We begin with an 89-residue minibinder resting against its target, a cupin domain from Actinomycetes.

Here is the target: MVSFLGRRSVGAVVVPPAEALDYRPAEWAGALVVVEHGTLEVECANGVGARFEAGAVLTFANVRPRRLLNPGAVPLVLSMVRPTPHRR

And here is our starting design: NNFSFDLQSRIPKMSLEELEILLKLVDPELADLRAMEEEYKERRRELRREGEDEEEEEEVEEEVEILRRIIRRLVEVADRIIERIKELQ

The predicted pose of the binder on its target:
Amino acid sequence: MVSFLGRRSVGAVVVPPAEALDYRPAEWAGALVVVEHGTLEVECANGVGARFEAGAVLTFANVRPRRLLNPGAVPLVLSMVRPTPHRR
Amino acid sequence: NNFSFDLQSRIPKMSLEELEILLKLVDPELADLRAMEEEYKERRRELRREGEDEEEEEEVEEEVEILRRIIRRLVEVADRIIERIKELQ
């Protein structure tokens, strides 16, 4: 019981229209991510990007994103299960 | 495209062998998430019994709902994989 509470946590992130988050491996590399609302653009260092619409289920296991961007006009809502961050 | 990890969009293009491998990865993840859901529900029950921390109770309520939505989406992925496997056999 205690081990499950220590391994992963559940969360949500809202990215306002036209805003972005820097990709931080500590927060995202082990995450299972769902796009709940809006459009997610994942931008990689090599200049390649991809867009994902509501309903998409993602991992970042084999990619090196630079930014997670909301290219749209509505709020981007992401839900996730990820490794528990170091002591909040 | 190194970003082609949207599971549902890949399924129509995957071989039977790839689909079987993917299902073997998805099934344990679902089991882990369902166990996690039960832990959050138990915490919710404890908070409701005590009734002393309304803010934490609301937070756990939201976390249970988020987790349920994630599980539902992954179940949809598993169902699509199984459906596609049947189409290829």

The binder's opening loop sets Phe3 and Phe5 into a hydrophobic patch around target Phe52 and Val63. Its second and third helices cover strands bearing target Val10, Val34 and Val81, while binder Glu29 and Arg69 form salt bridges with target Arg8 and Glu36, respectively. Every structure and outcome here is computed, with no measurements behind it.

Each round makes swaps in the best design so far, the parent sequence.

## Round 1

The binder is altered by D32F, E39K and I70K, and its predicted grip loosens sharply. No reliable pose emerges. Binder Ile70 had nestled among target Val34, Ser79, Met80 and Val81, so burying a charge there is a likely problem, though the swaps aren't separated.

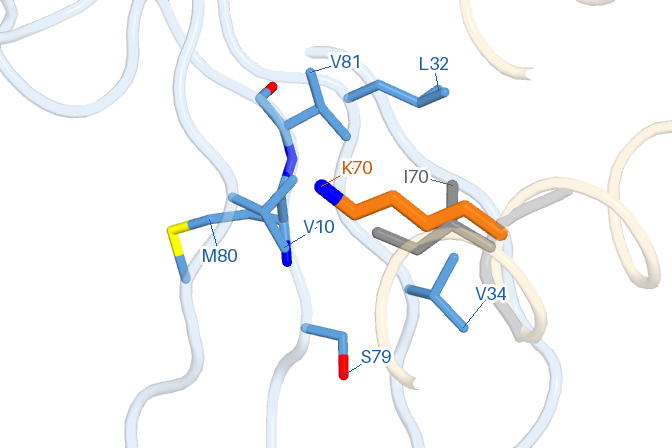
I70K overlaid on the parent's pose, with the old side chain gray, the new orange, and target residues including Val34 and Val81 blue. Each close-up shows one of several predicted models, with close polar atoms joined by dashes; some don't hold up in repeat predictions, and the text doesn't count them.

## Round 2

Judged against the parent sequence, E29D, M36F and E39D confer greatly diminished predicted binding. The pose becomes uncertain. Aspartate may be too short to reach target Arg8 from position 29, and phenylalanine may crowd the space flexible Met36 filled beside target Val10 and Val81.

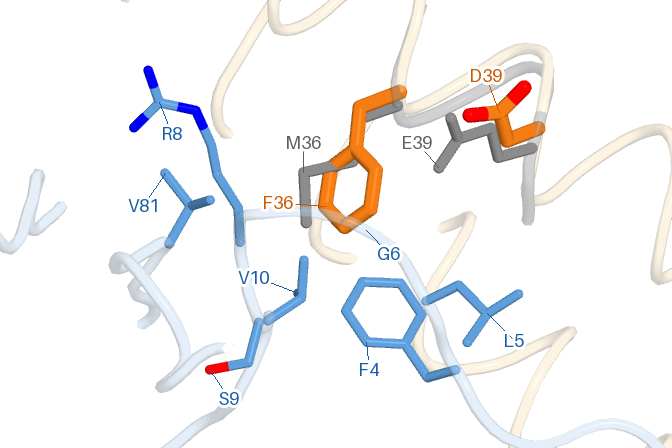
M36F and E39D near target Phe4, Arg8 and Val10.

## Round 3

Bearing F3L, D32N and L67A, the binder is expected to bind less strongly. Binder Phe3 covered target Cys44, Val48, Ala50 and their neighbours; leucine merely grazes Val63. Binder Ala67 likewise hardly reaches target Val10. Both smaller side chains plausibly sacrifice hydrophobic burial.

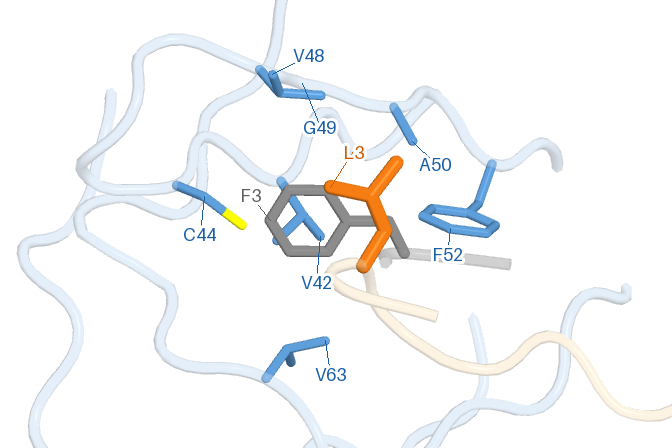
F3L near target Cys44, Ala50 and Val63.

## Round 4

The pair E39D and Y40F appears inconsequential for predicted binding, so the parent stays. Binder Phe40 leans on target Val10 as tyrosine did, suggesting the hydroxyl is dispensable. Position 39 loses only a faint touch on target Phe4 and Leu5.

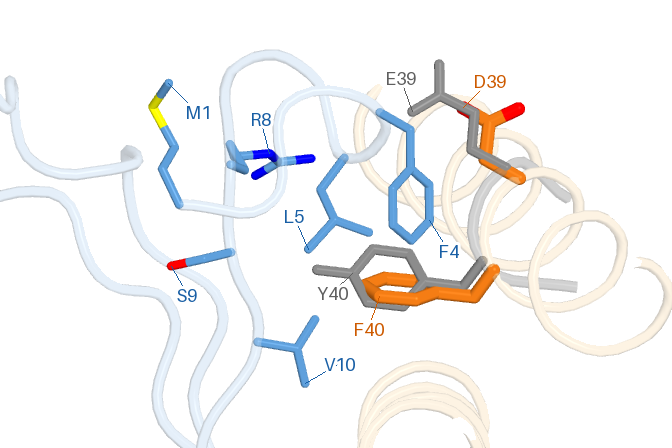
Y40F and E39D near target Phe4, Leu5 and Val10.

## Round 5

Now we apply N2P, F5M and D6S, and the modelled grip tightens. Binder Met5 keeps target Phe52 and Val63 and trades packing against Thr59 for Val42 and Phe60; perhaps a flexible chain fits this patch better than a ring. Binder Ser6 retains target Phe52 but releases Leu58, while position 2 still just brushes Val63. All three swaps carry forward and share the credit.

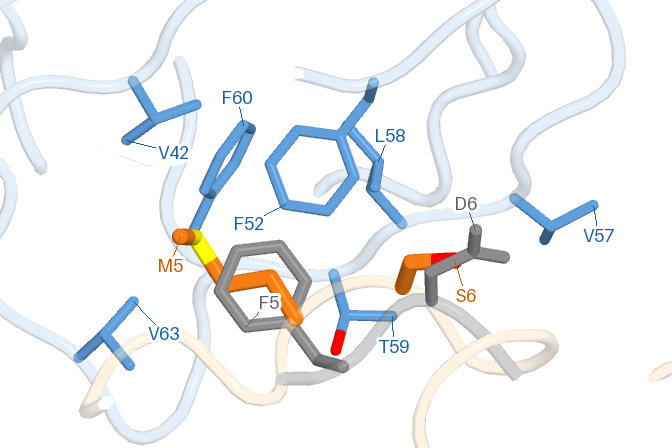
F5M and D6S near target Val42, Phe52 and Phe60.

## Round 6

Against this new parent, E29I, R44H and E59I confer much weaker predicted binding. Of these positions, only 29 contacts the target, and isoleucine cannot keep its salt bridge to Arg8. Binder Asp32 takes up that arginine, apparently without making good the loss.

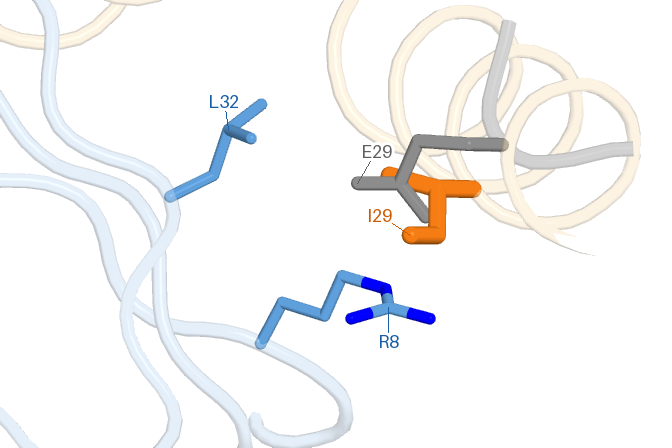
E29I near target Arg8 and Leu32.

## Round 7

With Q8V and R69K, the binder is predicted to bind less strongly. Gln8, in its first helix, hydrogen-bonded to the backbone of target Gly55 and Val57, which valine's side chain cannot do. Binder Lys69 still touches target Glu36 but loses the salt bridge. Either loss could matter.

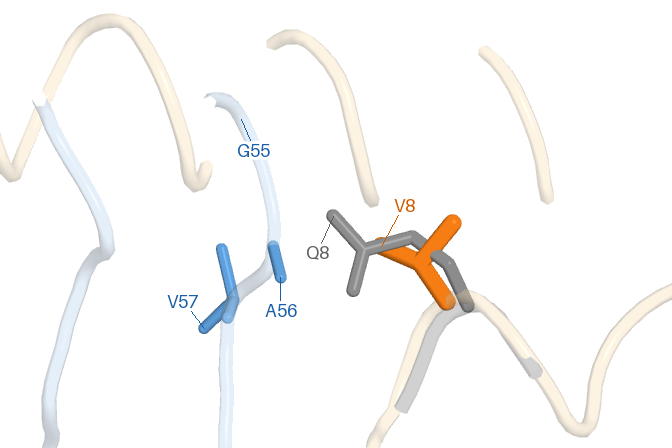
Q8V near target Gly55, Ala56 and Val57.

## Round 8

Together, L7A and E39K appear detrimental to predicted binding. Binder Leu7 lay against target Val57 and shared a backbone hydrogen bond with it. Both contacts vanish, the pose shifts, and the bridge from binder Glu29 to target Arg8 breaks. Position 39 had little contact, so I suspect the leucine anchored the backbone.

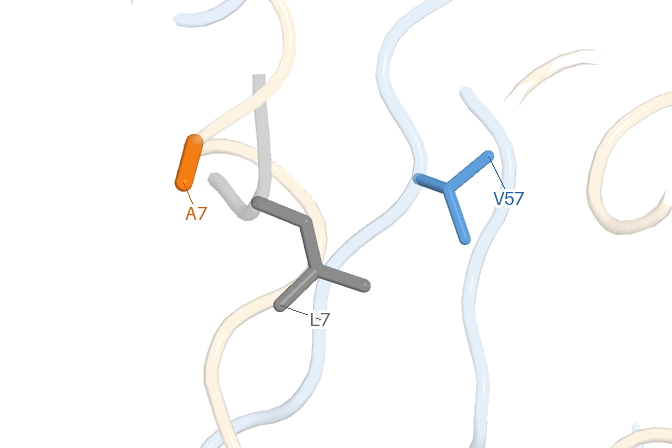
L7A beside target Val57.

## Round 9

The binder takes on D32Y, L33W and L67M, and its computed grip weakens drastically. It can't be placed with confidence. Binder Leu33 and Leu67 had rested on target Val81 and Val10, with Asp32 near Arg8. Two bulky rings may be more than this face can accommodate.

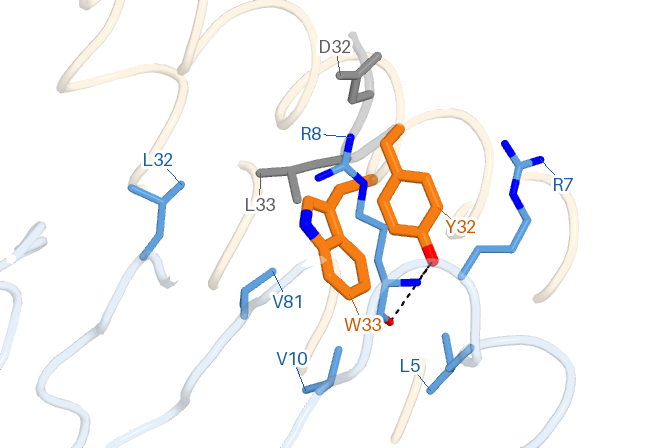
L33W and D32Y near target Arg8, Leu32 and Val81.

## Round 10

Compared with the parent sequence, N1D, F3Y and I70E bring far poorer predicted binding, with no dependable pose. The loop swaps, near target Cys44 and Ala50, may contribute. But both charges at binder position 70 have now accompanied large losses, suggesting that its hydrophobic surroundings accept neither.

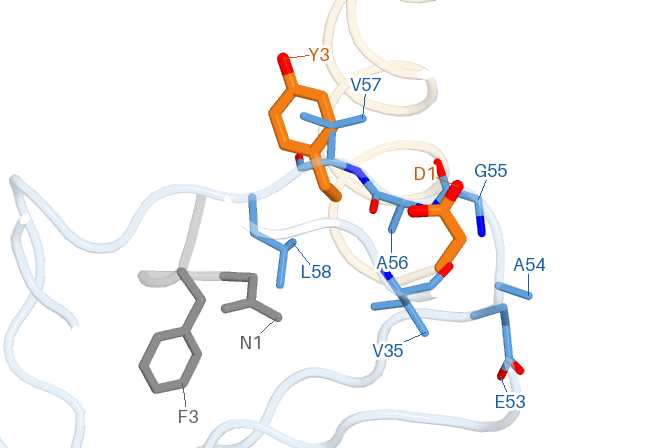
F3Y and N1D overlaid on the parent's pose, with target Glu53, Gly55 and Val57.

## Round 11

Carrying F3N and L33Y, the binder is expected to hold less strongly. Small, polar Asn3 gives up phenylalanine's contact with target Cys44. Binder Tyr33 still meets target Val81, but binder Ile70 slips off Val34, so either region could be responsible.

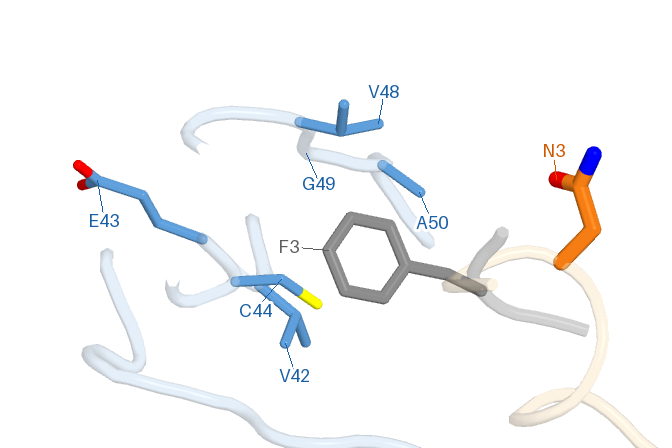
F3N near target Cys44, Val48 and Ala50.

## Round 12

S6G, E63P and L74R appear severely detrimental to predicted binding. There's no trustworthy pose to read. Proline may disrupt the binder's third helix, arginine brings charge near target Leu32 and Val57, and glycine removes a side chain beside target Phe52.

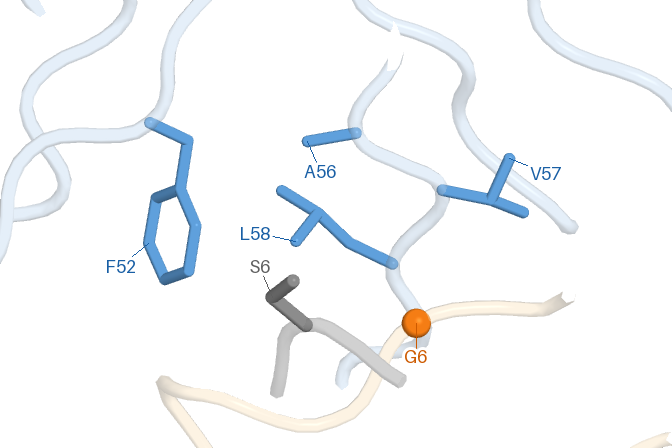
S6G near target Phe52 and Leu58.

## Round 13

Next come E39V and E56N, and the modelled grip stays about as it was. Binder Val39 gains contact with target Phe4, to no evident benefit, while position 56 remains off the interface. Neither swap is kept.

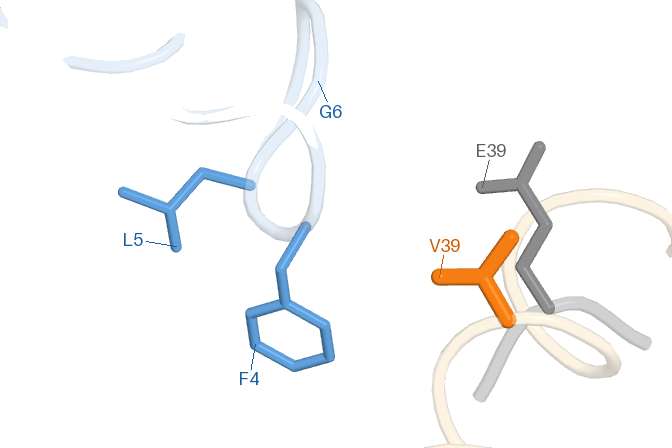
E39V near target Phe4 and Leu5.

## Round 14

Relative to the parent sequence, M5F, E29N and M36I confer sharply reduced predicted binding. The pose is unresolved. The starting design tolerated Phe5, so suspicion falls more on binder Asn29, which offers target Arg8 no charge, and on branched Ile36, replacing the methionine against Arg8 and Val81.

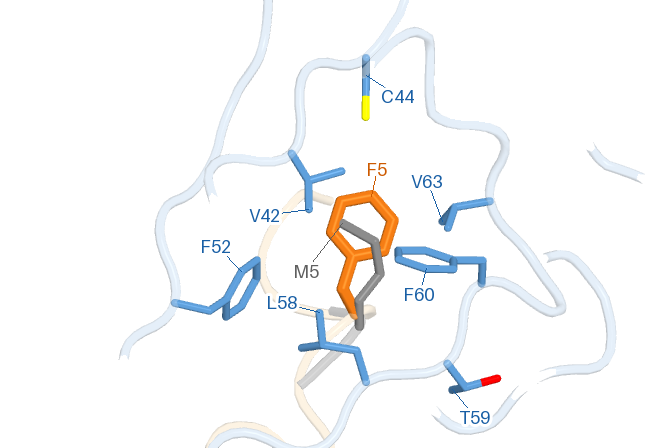
M5F near target Val42, Phe52 and Phe60.

## Round 15

Bearing F3H, E39M and I70A, the binder is predicted to bind far less strongly, and no convincing pose results. Alanine probably leaves a gap between target Val34 and Val81, suggesting that binder position 70 needs bulk too. Histidine also brings polarity beside target Cys44.

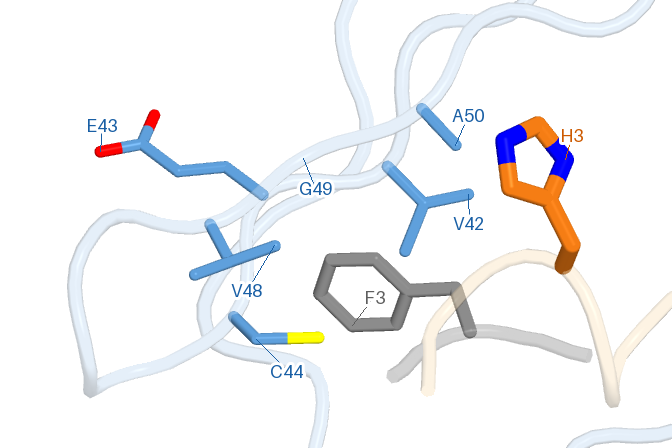
F3H near target Cys44, Val48 and Ala50.

## Round 16

R10Q with R73A appears beneficial to predicted binding, and both carry forward. Binder Ala73 keeps contact with target Val34 and drops Gly55, while position 10 makes no lasting contact before or after. Removing a long, charged chain from a hydrophobic edge may help, but that's an inference.

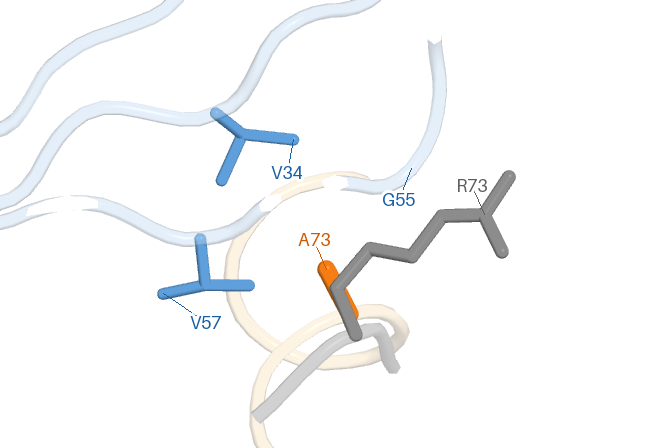
R73A near target Val34, Gly55 and Val57.

## Round 17

The binder is altered by P2N and E29R, and its predicted grip loosens greatly. Binder Asn2 loses proline's contacts with target Val48 and Ala50. At position 29, the salt bridge to target Arg8 disappears, plausibly replaced by repulsion. Binder Glu63 pairs with Arg8 instead, without rescuing the design.

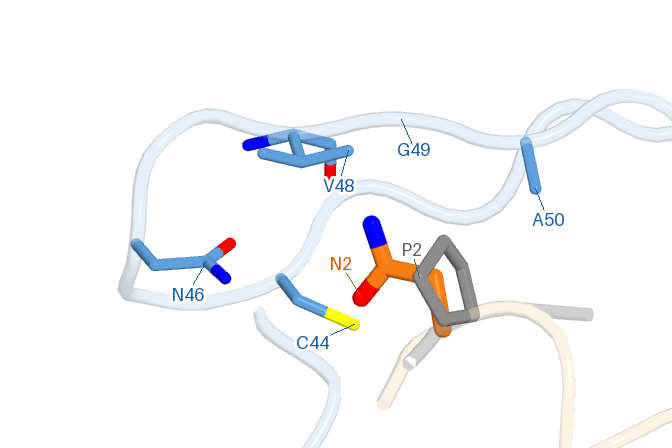
P2N near target Val48, Gly49 and Ala50.

## Round 18

Judged against the parent sequence, L22F, E37W and E59R confer improved predicted binding, and we keep all three. None of these helical positions steadily touches the target, before or after, so the contacts don't explain the gain.

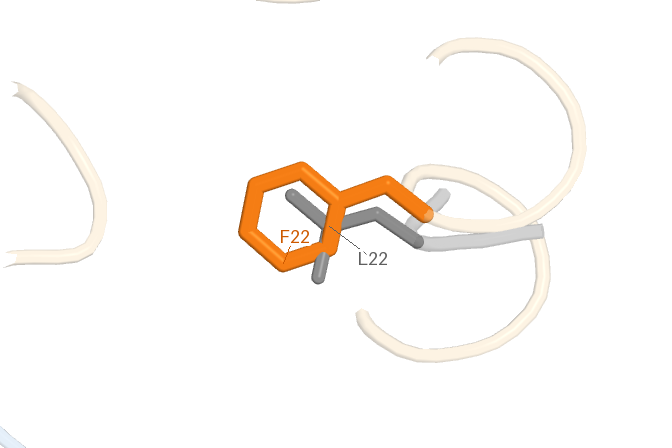
L22F, with no target residue close enough to draw.

## What this target wants

That gives us our best design, which combines N2P, F5M, D6S, R10Q, L22F, E37W, E59R and R73A. It has a confidently modelled interface and is predicted to bind far better than the start.

Here is its sequence: NPFSMSLQSQIPKMSLEELEIFLKLVDPELADLRAMWEEYKERRRELRREGEDEEEEERVEEEVEILRRIIRALVEVADRIIERIKELQ

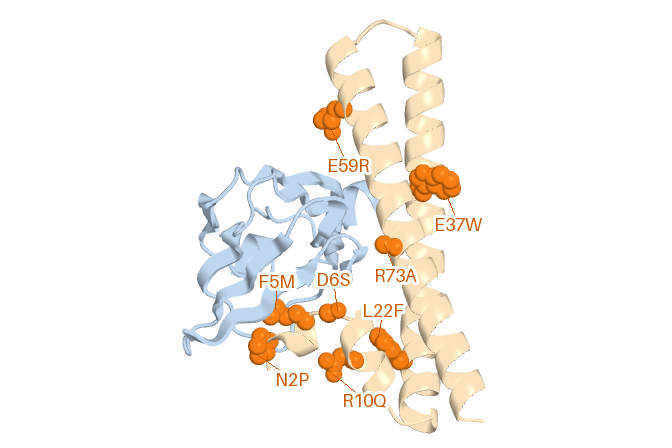
The final complex, with the target pale blue, the binder pale orange and side chains that differ from the start as orange spheres.

Because the swaps came in groups, our lessons about single positions are inferences. At the binder's N-terminal end, the predictions favor phenylalanine at 3 near target Ala50, and flexible Met5 among target Val42, Phe52, Phe60 and Val63. They also favor hydrophobic Leu7 and hydrogen-bonding Gln8 along the target strand at Val57.

On the binder's long helices, they favor a sizeable aliphatic residue, Ile70, over target Val34 and Val81, supported by binder Leu33, Met36 and Leu67. Around that core, they prefer Glu29 facing target Arg8, probably Arg69 facing target Glu36, and a small residue at 73. Binder positions 39 and 40 allow some latitude.

What the predictions discourage is charging or shrinking binder position 70, replacing Glu29, trimming the N-terminal anchors, crowding positions 32, 33 and 36 with aromatic rings, or putting proline into the third helix.